# Shaping a Minibinder Against the Flavoprotein NrdI

The starting design is a largely helical minibinder of 88 residues, and how it sits on its target cannot be predicted with confidence. That target is NrdI from Bacillaceae, the assembly flavoprotein of class Ib ribonucleoside-diphosphate reductase.

Target sequence: MIIVYDSLTGNVKRFIDKVKNKNESLRVENIATIPIVDDDYILVTYTIGMGKVPDSTQKFLNKNSNKLKAVIVSGNIIWGDNFGKAGDTISKQYNIPLIMKIELSGTQQNVDQFIQEVAKFDNNSKMDSTQQ

Starting binder sequence: QKFFISFEDIDELQKKMQDLVKNGTIEELEKFINKYKGNEDMIFIAFDAILQLLLMTGDYEQYEDFSELSNEFEKEMEKEELEKKLKQ

Co-folded model of the target and the binder:
């Protein structure tokens, strides 16, 4: 399982750094350094303004949609009803769960929840592969 | 969280920030952000929104200046939080 992230204003990167400080065993990749993934992945991205999916995220998803398992999105409350809407868009577009919306760089509780959610996907992947 | 935003309509705040990005100077953007200096949640909400608007309008020079200012604020606040913990 890979954690793949996209960050613009630093918020997602700061969230990812908090996660890595708490669980150094996770494989984490920036979309800027890994154009094609070689394993199932969970995407952590952000919302642009009025709820748009970032162009960089969309370009990555176009090349890597078959291994996407879930999405987490960062948002800004200033955008009102459009808070974290990029996550809803990606979830619907690729038929995968949106497991978290976090505000900006997130809280320690968000970090703890994220680690628990990632572990669920690792367990499910192992169980599924034993049947195939 | 809605309580912290209730004194100023979110729609009005968005319009103010869009106008500042399009028509303002770095000094005006700094003055706007300093309005929220006593509210850590709102200051970074404003930084993020303005940085996004600058990228959307293609003003990369102001984006770089404002991004460095945002990083300096964040580092200063992290130092202040660490110093407070040492007084326990």
């Amino acid at each position: 399982m890979i954690i793949v992230y996209d960050s613009l204003t630093g918020n997602v990167k700061r969230f990812i750094d908090k996660v890595k400080n708490k669980n150094e065993s996770l494989r984490v990749e920036n979309i800027a350094t890994i154009p094609i993934v070689d394993d199932d992945y969970i995407l952590v991205t952000y919302t642009i303004g009025m709820g748009k999916v970032p162009d960089s995220t969309q370009k990555f998803l176009n090349k890597n949609s078959n291994k996407l398992k879930a999405v987490i999105v960062s948002g800004n409350i200033i955008w009102g009803d459009n808070f974290g809407k990029a996550g809803d868009t990606i979830s619907k577009q690729y038929n995968i769960p949106l497991i978290m919306k976090i505000e900006l760089s997130g809280t320690q509780q968000n970090v703890d929840q994220f680690i628990q959610e990632v572990a669920k996907f690792d367990n499910n992947s192992k169980m599924d592969s034993t049947q195939q | 969280q809605k309580f912290f935003i209730s004194f100023e309509d979110i729609d009005e705040l968005q319009k103010k920030m869009q106008d500042l990005v399009k028509n303002g100077t770095i000094e005006e953007l700094e003055k706007f952000i300093n309005k929220y200096k006593g509210n850590e949640d709102m200051i970074f909400i404003a930084f993020d929104a303005i940085l996004q608007l600058l990228l959307m309008t293609g003003d990369y020079e102001q984006y770089e200046d404002f991004s460095e200012l945002s990083n300096e604020f964040e580092k200063e606040m992290e130092k202040e939080e660490l110093e407070k913990k040492l007084k326990q």

However plausible, all structures and binding effects here are computed, not measured. Each trial mutates the reference, meaning the best design so far, and is compared with it. Only a predicted improvement is carried forward.

## Along the binder's third helix

Trial 1 makes F44Y + L51V, and the pair is computed to be unfavorable. Both mutations lie in helix 3, where one adds a hydroxyl to an aromatic ring and the other shortens a hydrophobic side chain. Neither design has a reliable placement on the target, so contacts cannot explain the result.

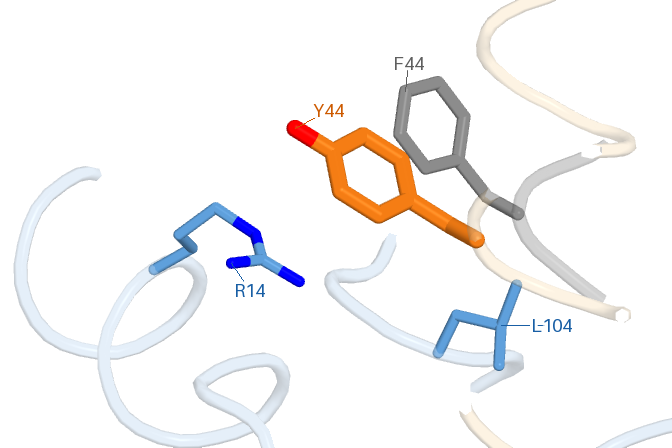
F44Y near target Arg14 and Leu104, with the old side chain in gray, the new one in orange and target residues in blue. The close-ups each come from a single predicted structure, whose polar contacts are dashed; only those that persist from model to model count as bonds in the text.

In trial 2, D48Q is predicted to be damaging. Glutamine removes the negative charge of binder Asp48 and lengthens the side chain. Either change could matter, but the binding mode is uncertain before and after.

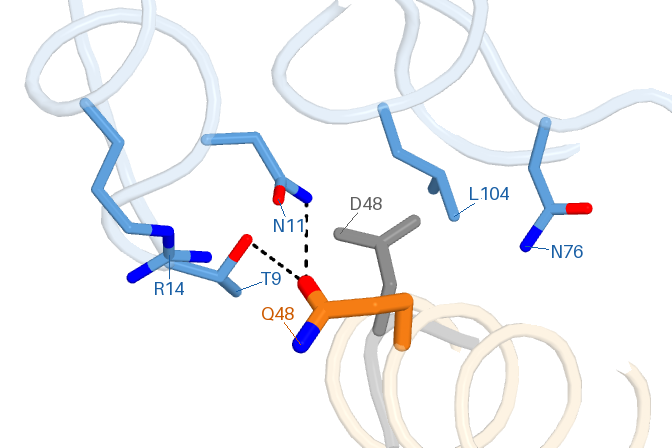
D48Q with target Thr9, Asn11, Arg14, Asn76 and Leu104.

Trial 3, D48E + Q52F, is expected to give a weaker binder. Position 48 keeps its charge but grows by a methylene, while position 52, a helical turn away, trades an amide for an aromatic ring. The complex remains unresolved, and the two effects cannot be separated.

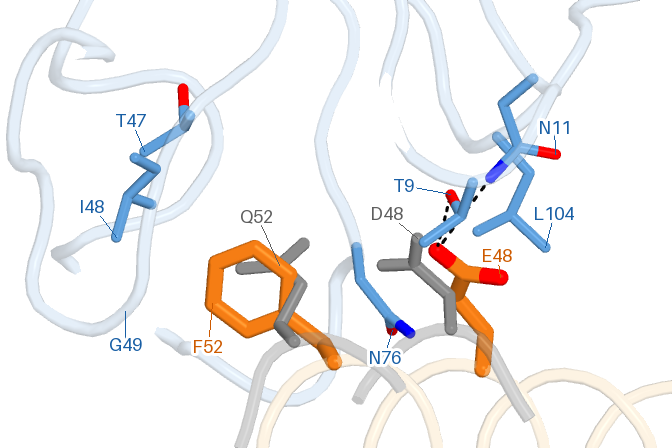
D48E + Q52F with target Thr9, Asn11, Thr47, Gly49 and Asn76.

I45L, in trial 4, is predicted to be tolerated, with no clear gain or loss. This variant can be placed on the target: binder Leu45 rests against target Asn76, Ile77 and Leu104, with a backbone hydrogen bond to Asn76. An aliphatic side chain seems to suit this largely nonpolar patch, but the starting design remains the reference.

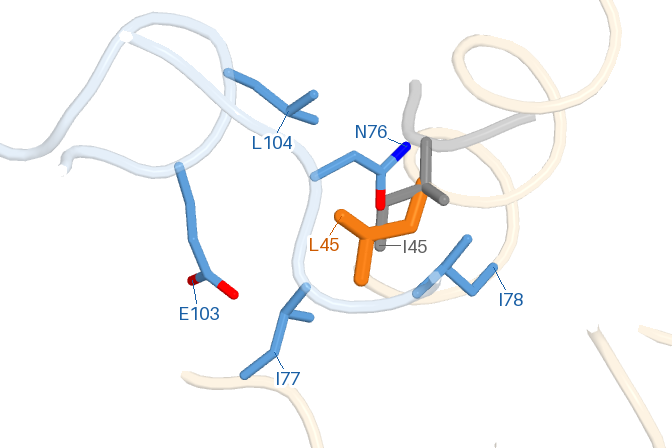
I45L beside target Asn76, Ile77, Ile78 and Leu104.

Trial 5 combines Q52F + L53F and is computed to be unfavorable. Adjacent positions in helix 3 now carry bulky rings, and the side chain at 52 can no longer form hydrogen bonds. Without a dependable model of the complex, crowding and lost polarity are only possible explanations.

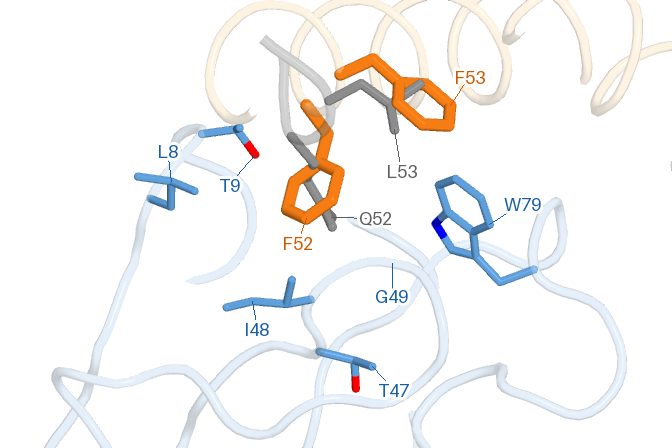
Q52F + L53F with target Leu8, Thr47, Ile48, Gly49 and Trp79.

## The face of the binder's first helix

Trial 6 introduces L13V, which is predicted to be neutral. This helix 1 side chain becomes smaller while staying hydrophobic. The binder's position on the target is still uncertain, and the mutation is not kept.

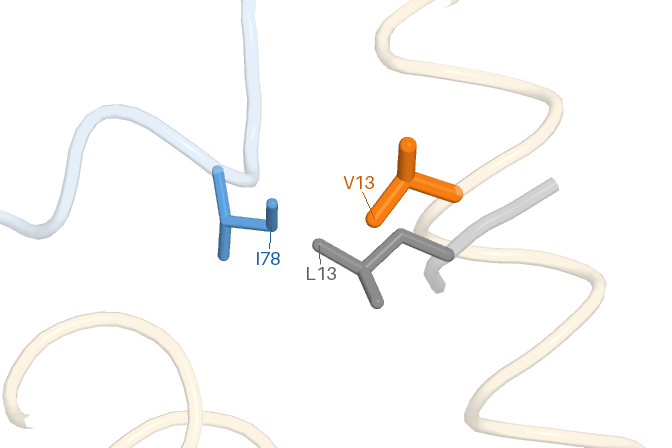
L13V near target Ile78.

In trial 7, I10A is predicted to be advantageous, and the variant becomes the reference. The binder now takes a defined position, with Ala10 of helix 1 against target Ile78. One reasonable inference is that alanine's small methyl group allows an approach that the branched isoleucine hinders. Alanine also favors helix formation.

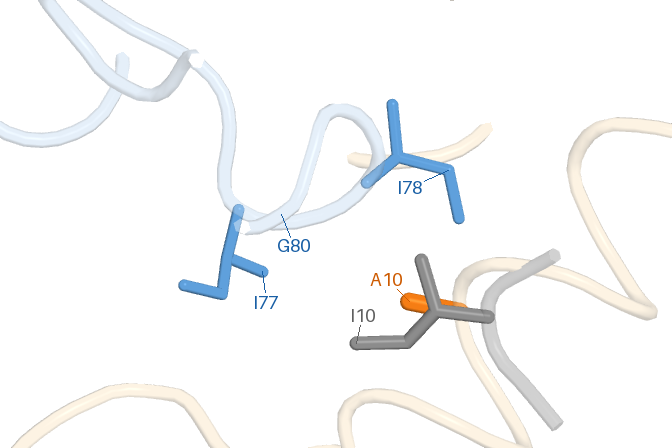
I10A with target Ile77, Ile78 and Gly80.

## Where helix 3 meets the target's loops

Q52S, tried on the I10A reference in trial 8, is computed to be unfavorable. Binder Gln52 hydrogen-bonds to the backbone of target Thr47 and Gly49. Serine keeps the Gly49 bond and touches target Ile48, but appears too short to reach Thr47 as well. Elsewhere, binder Ala49 gains contact with target Trp79, while binder Phe7 and Ala10 leave target Gly80 and Ile78, respectively, and binder Asp48 loses its hydrogen bond to target Thr9.

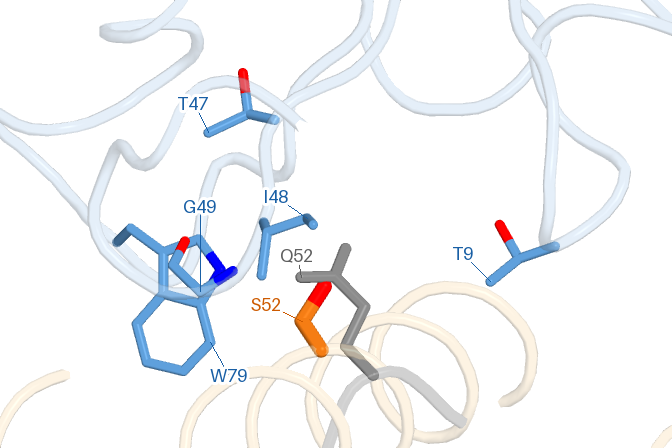
Q52S beside target Thr47, Ile48 and Gly49.

Trial 9, D48Q + N71D, is expected to give a far weaker binder. In the reference, Asp48 hydrogen-bonds to target Thr9, Asn11 and Asn76 and lies against Leu104, whereas binder Asn71 in helix 4 has no persistent target contact. The variant can no longer be placed reliably. Together with trial 2, this suggests that a short carboxylate suits this polar site, although N71D may add to the damage.

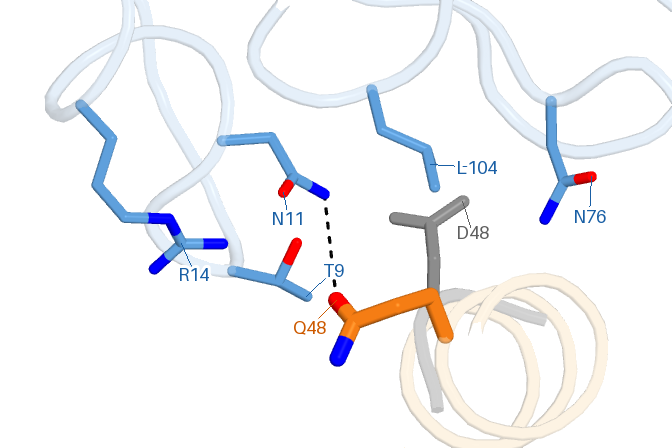
D48Q among target Thr9, Asn11, Asn76 and Leu104.

In trial 10, I45Q is predicted to be damaging. Binder Ile45 touches target Ile78 and makes a backbone hydrogen bond to Asn76; with glutamine, the binding mode becomes uncertain. Since leucine is tolerated here in the starting design, the likely difficulty is a polar amide in hydrophobic surroundings.

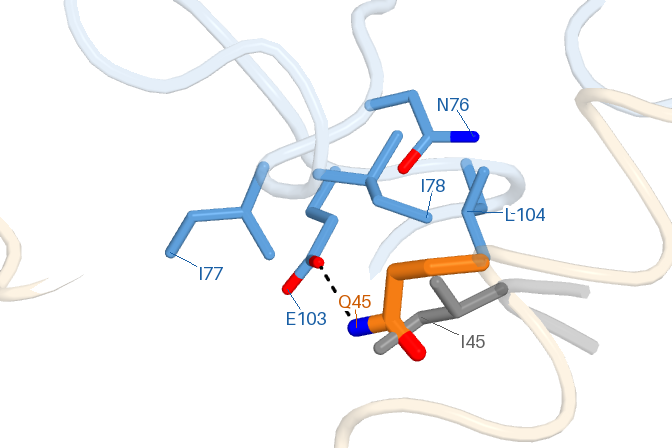
I45Q with target Asn76, Ile77, Ile78 and Leu104.

Trial 11 makes A49S, which is computed to be favorable and joins I10A in the reference. Serine preserves alanine's contact with target Ile78 and adds a hydrogen bond to target Asn76, supplying a polar partner with little extra bulk. That bond apparently outweighs losses along helix 1, where binder Ala10 and Leu13 leave target Ile78 and binder Gln14 leaves target Trp79.

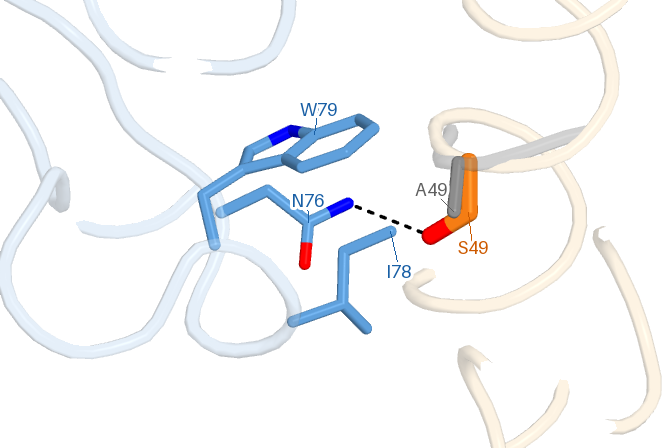
A49S beside target Asn76, Ile78 and Trp79.

## Helix 4, the N-terminal loop and the flanks of helix 3

K84E, in trial 12, is expected to yield a weaker binder. It reverses a charge in helix 4, where neither lysine nor glutamate makes a lasting contact with the target. Direct contacts do not explain this outcome.

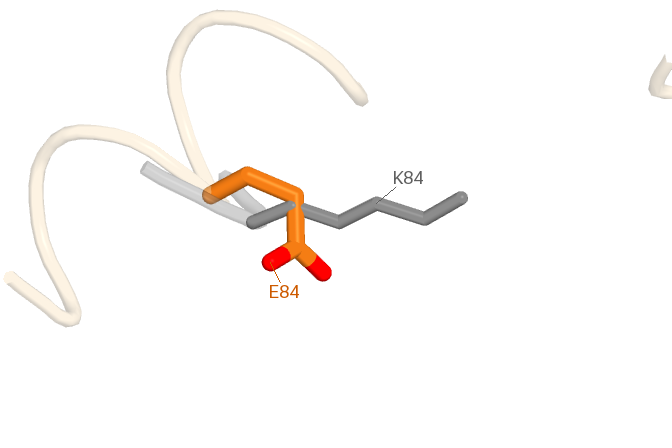
K84E, with the old binder laid onto the new pose and no target residue close enough to draw.

Trial 13 tests L51A, and the mutation is predicted to be severely damaging. Binder Leu51 lies against target Thr9, which is also a hydrogen-bond partner of binder Asp48. Trimming the leucine to a methyl group leaves the complex poorly defined, suggesting that position 51 needs enough length to reach the threonine.

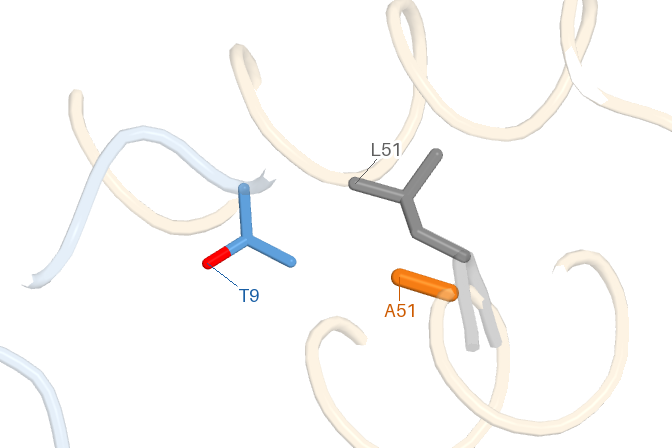
L51A next to target Thr9.

In trial 14, F3N + E74Y is computed to be strongly unfavorable. Phe3, in the binder's N-terminal loop, nestles against target Ile77, Phe83 and Glu103, while binder Glu74 in helix 4 forms a salt bridge with target Arg14. The pair removes both the ring at 3 and the charge at 74, and no reliable binding mode remains. This trial alone cannot apportion the loss.

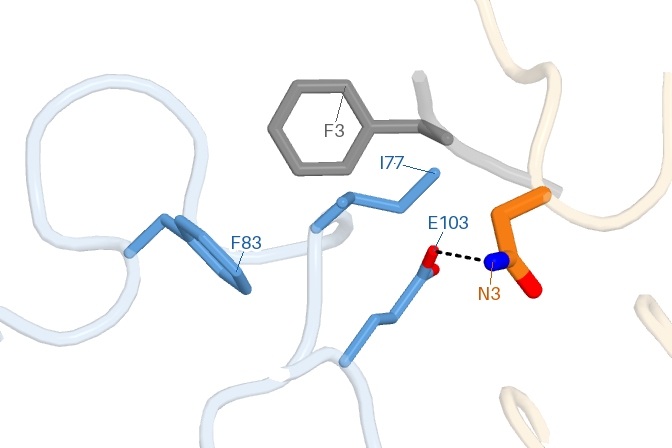
F3N with target Ile77, Phe83 and Glu103.

The variant of trial 15, L51R + M56Y, is expected to be a much weaker binder. In the reference, Leu51 meets target Thr9, and binder Met56 lies on target Trp79. The mutations put a long, charged side chain at the first site and a rigid ring in place of flexible methionine at the second. Either could account for the binder losing its defined position.

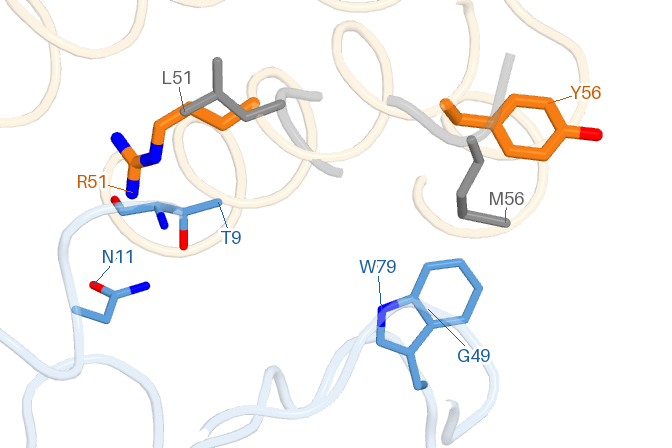
L51R + M56Y with target Thr9, Asn11, Gly49 and Trp79.

Trial 16 makes E74Y alone, which is predicted to be tolerated but brings no clear gain, so Glu74 stays. Tyrosine replaces the salt bridge with a hydrogen bond to target Arg14 and also rests against it, apparently an even exchange. By inference, F3N is the main source of the damage in trial 14.

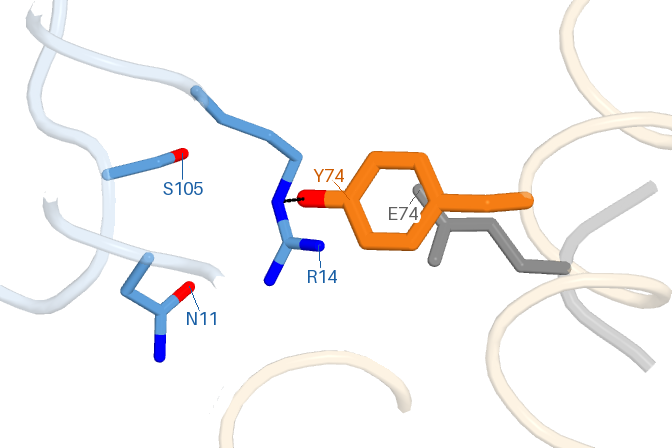
E74Y near target Asn11, Arg14 and Ser105.

Q1Y + F3K, in trial 17, is predicted to be highly damaging. Binder Gln1 and Phe3 both touch target Phe83 in the reference, and the variant has no trustworthy placement. Lysine could in principle pair with target Glu103, but it offers a poor substitute for a ring against Ile77 and Phe83. This reading agrees with trial 14, though Q1Y may contribute.

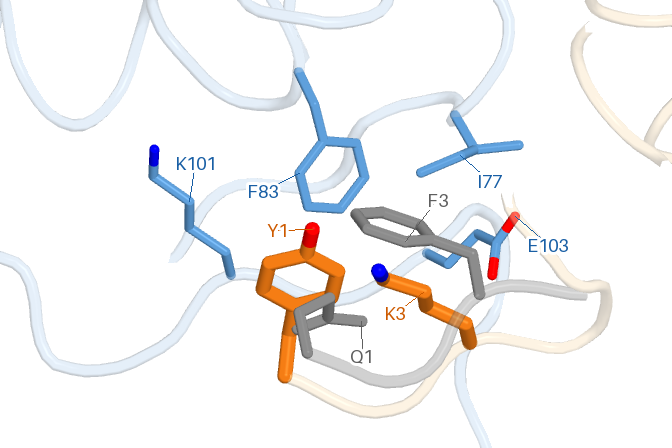
Q1Y + F3K with target Ile77, Phe83, Lys101 and Glu103.

In trial 18, L55F is computed to be unfavorable. Both side chains touch target Leu8, and the differences appear elsewhere. Binder Leu13, Gln14 and Ile45 gain contacts with target Ile78, Trp79 and Ile77, respectively. However, binder Phe3 parts from target Phe83 and Glu103, and binder Phe4 loses its backbone hydrogen bond to Glu103. The larger ring may shift the binder at the expense of its N-terminal loop.

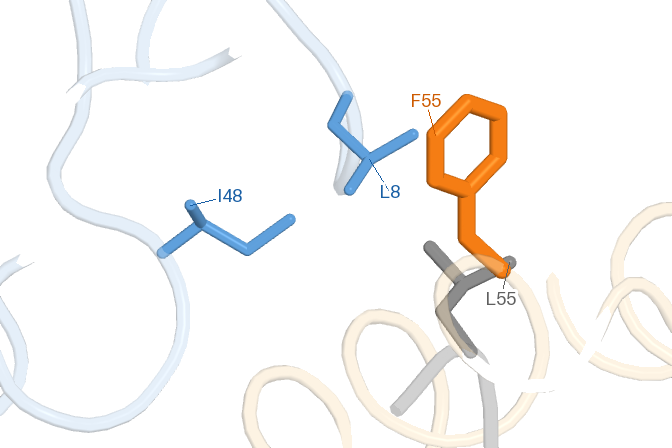
L55F beside target Leu8 and Ile48.

Trial 19 makes I45M + L51Q, and the variant is expected to be a far stronger binder, so it becomes the reference. Binder Ile45 offers only a backbone hydrogen bond to target Asn76 at this stage; Met45 instead lies against target Ile77, Ile78 and Leu104. Binder Gln51 keeps leucine's contact with target Thr9, consistent with a need for an uncharged side chain of sufficient reach.

The gain comes although binder Gln1 and Leu55 leave target Phe83 and Leu8, respectively, and binder Asp48 loses its hydrogen bond to target Asn11. Flexible methionine fitting the hydrophobic patch is a plausible cause, but neither mutation is tested alone, so the credit belongs to the pair.

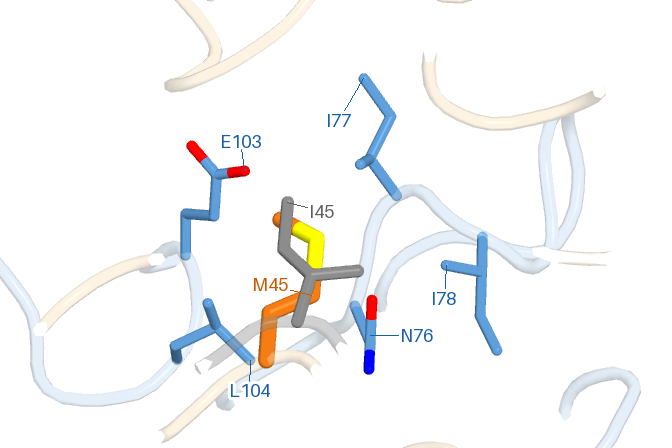
I45M with target Asn76, Ile77, Ile78 and Leu104.

## The interface as a whole

The best design carries I10A + I45M + A49S + L51Q. Its interface is modelled with confidence, and it is expected to be a far stronger binder than the starting design.

Final binder sequence: QKFFISFEDADELQKKMQDLVKNGTIEELEKFINKYKGNEDMIFMAFDSIQQLLLMTGDYEQYEDFSELSNEFEKEMEKEELEKKLKQ

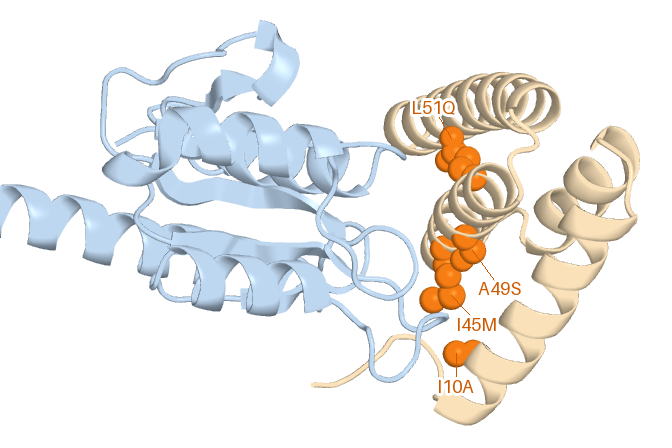
The final complex, with the target in pale blue, the binder in pale orange and side chains that differ from the start as orange spheres.

The predictions favor nonpolar cover for the target loop bearing Ile77, Ile78 and Trp79. On the binder, Phe3, Ile5, Phe7 and a small residue at 10 gather around target Ile77. Binder Met17 meets target Ile78, whose backbone hydrogen-bonds to binder Gln14, while binder Leu53 and Met56 cover target Trp79. An aromatic ring appears to suit position 3, and a flexible hydrophobic side chain position 45.

Beside this patch, the predictions favor polar side chains of matched length: aspartate at 48 for target Thr9 and Asn76, serine at 49 for Asn76, and glutamine at 52 for the backbone of target Thr47 and Gly49. Binder position 51 accommodates leucine or, alongside Met45, glutamine. Target Arg14, which binder Phe44 also touches, accepts either glutamate or tyrosine at binder position 74.

The changes to avoid, by the same predictions, are polar replacements at binder positions 3 and 45, longer side chains at 48, shorter ones at 51 or 52, phenylalanine at 55 and charge reversal at 84. Aromatic rings at 52, 53 and 56 and arginine at 51 also look unfavorable, although that evidence comes only from paired mutations.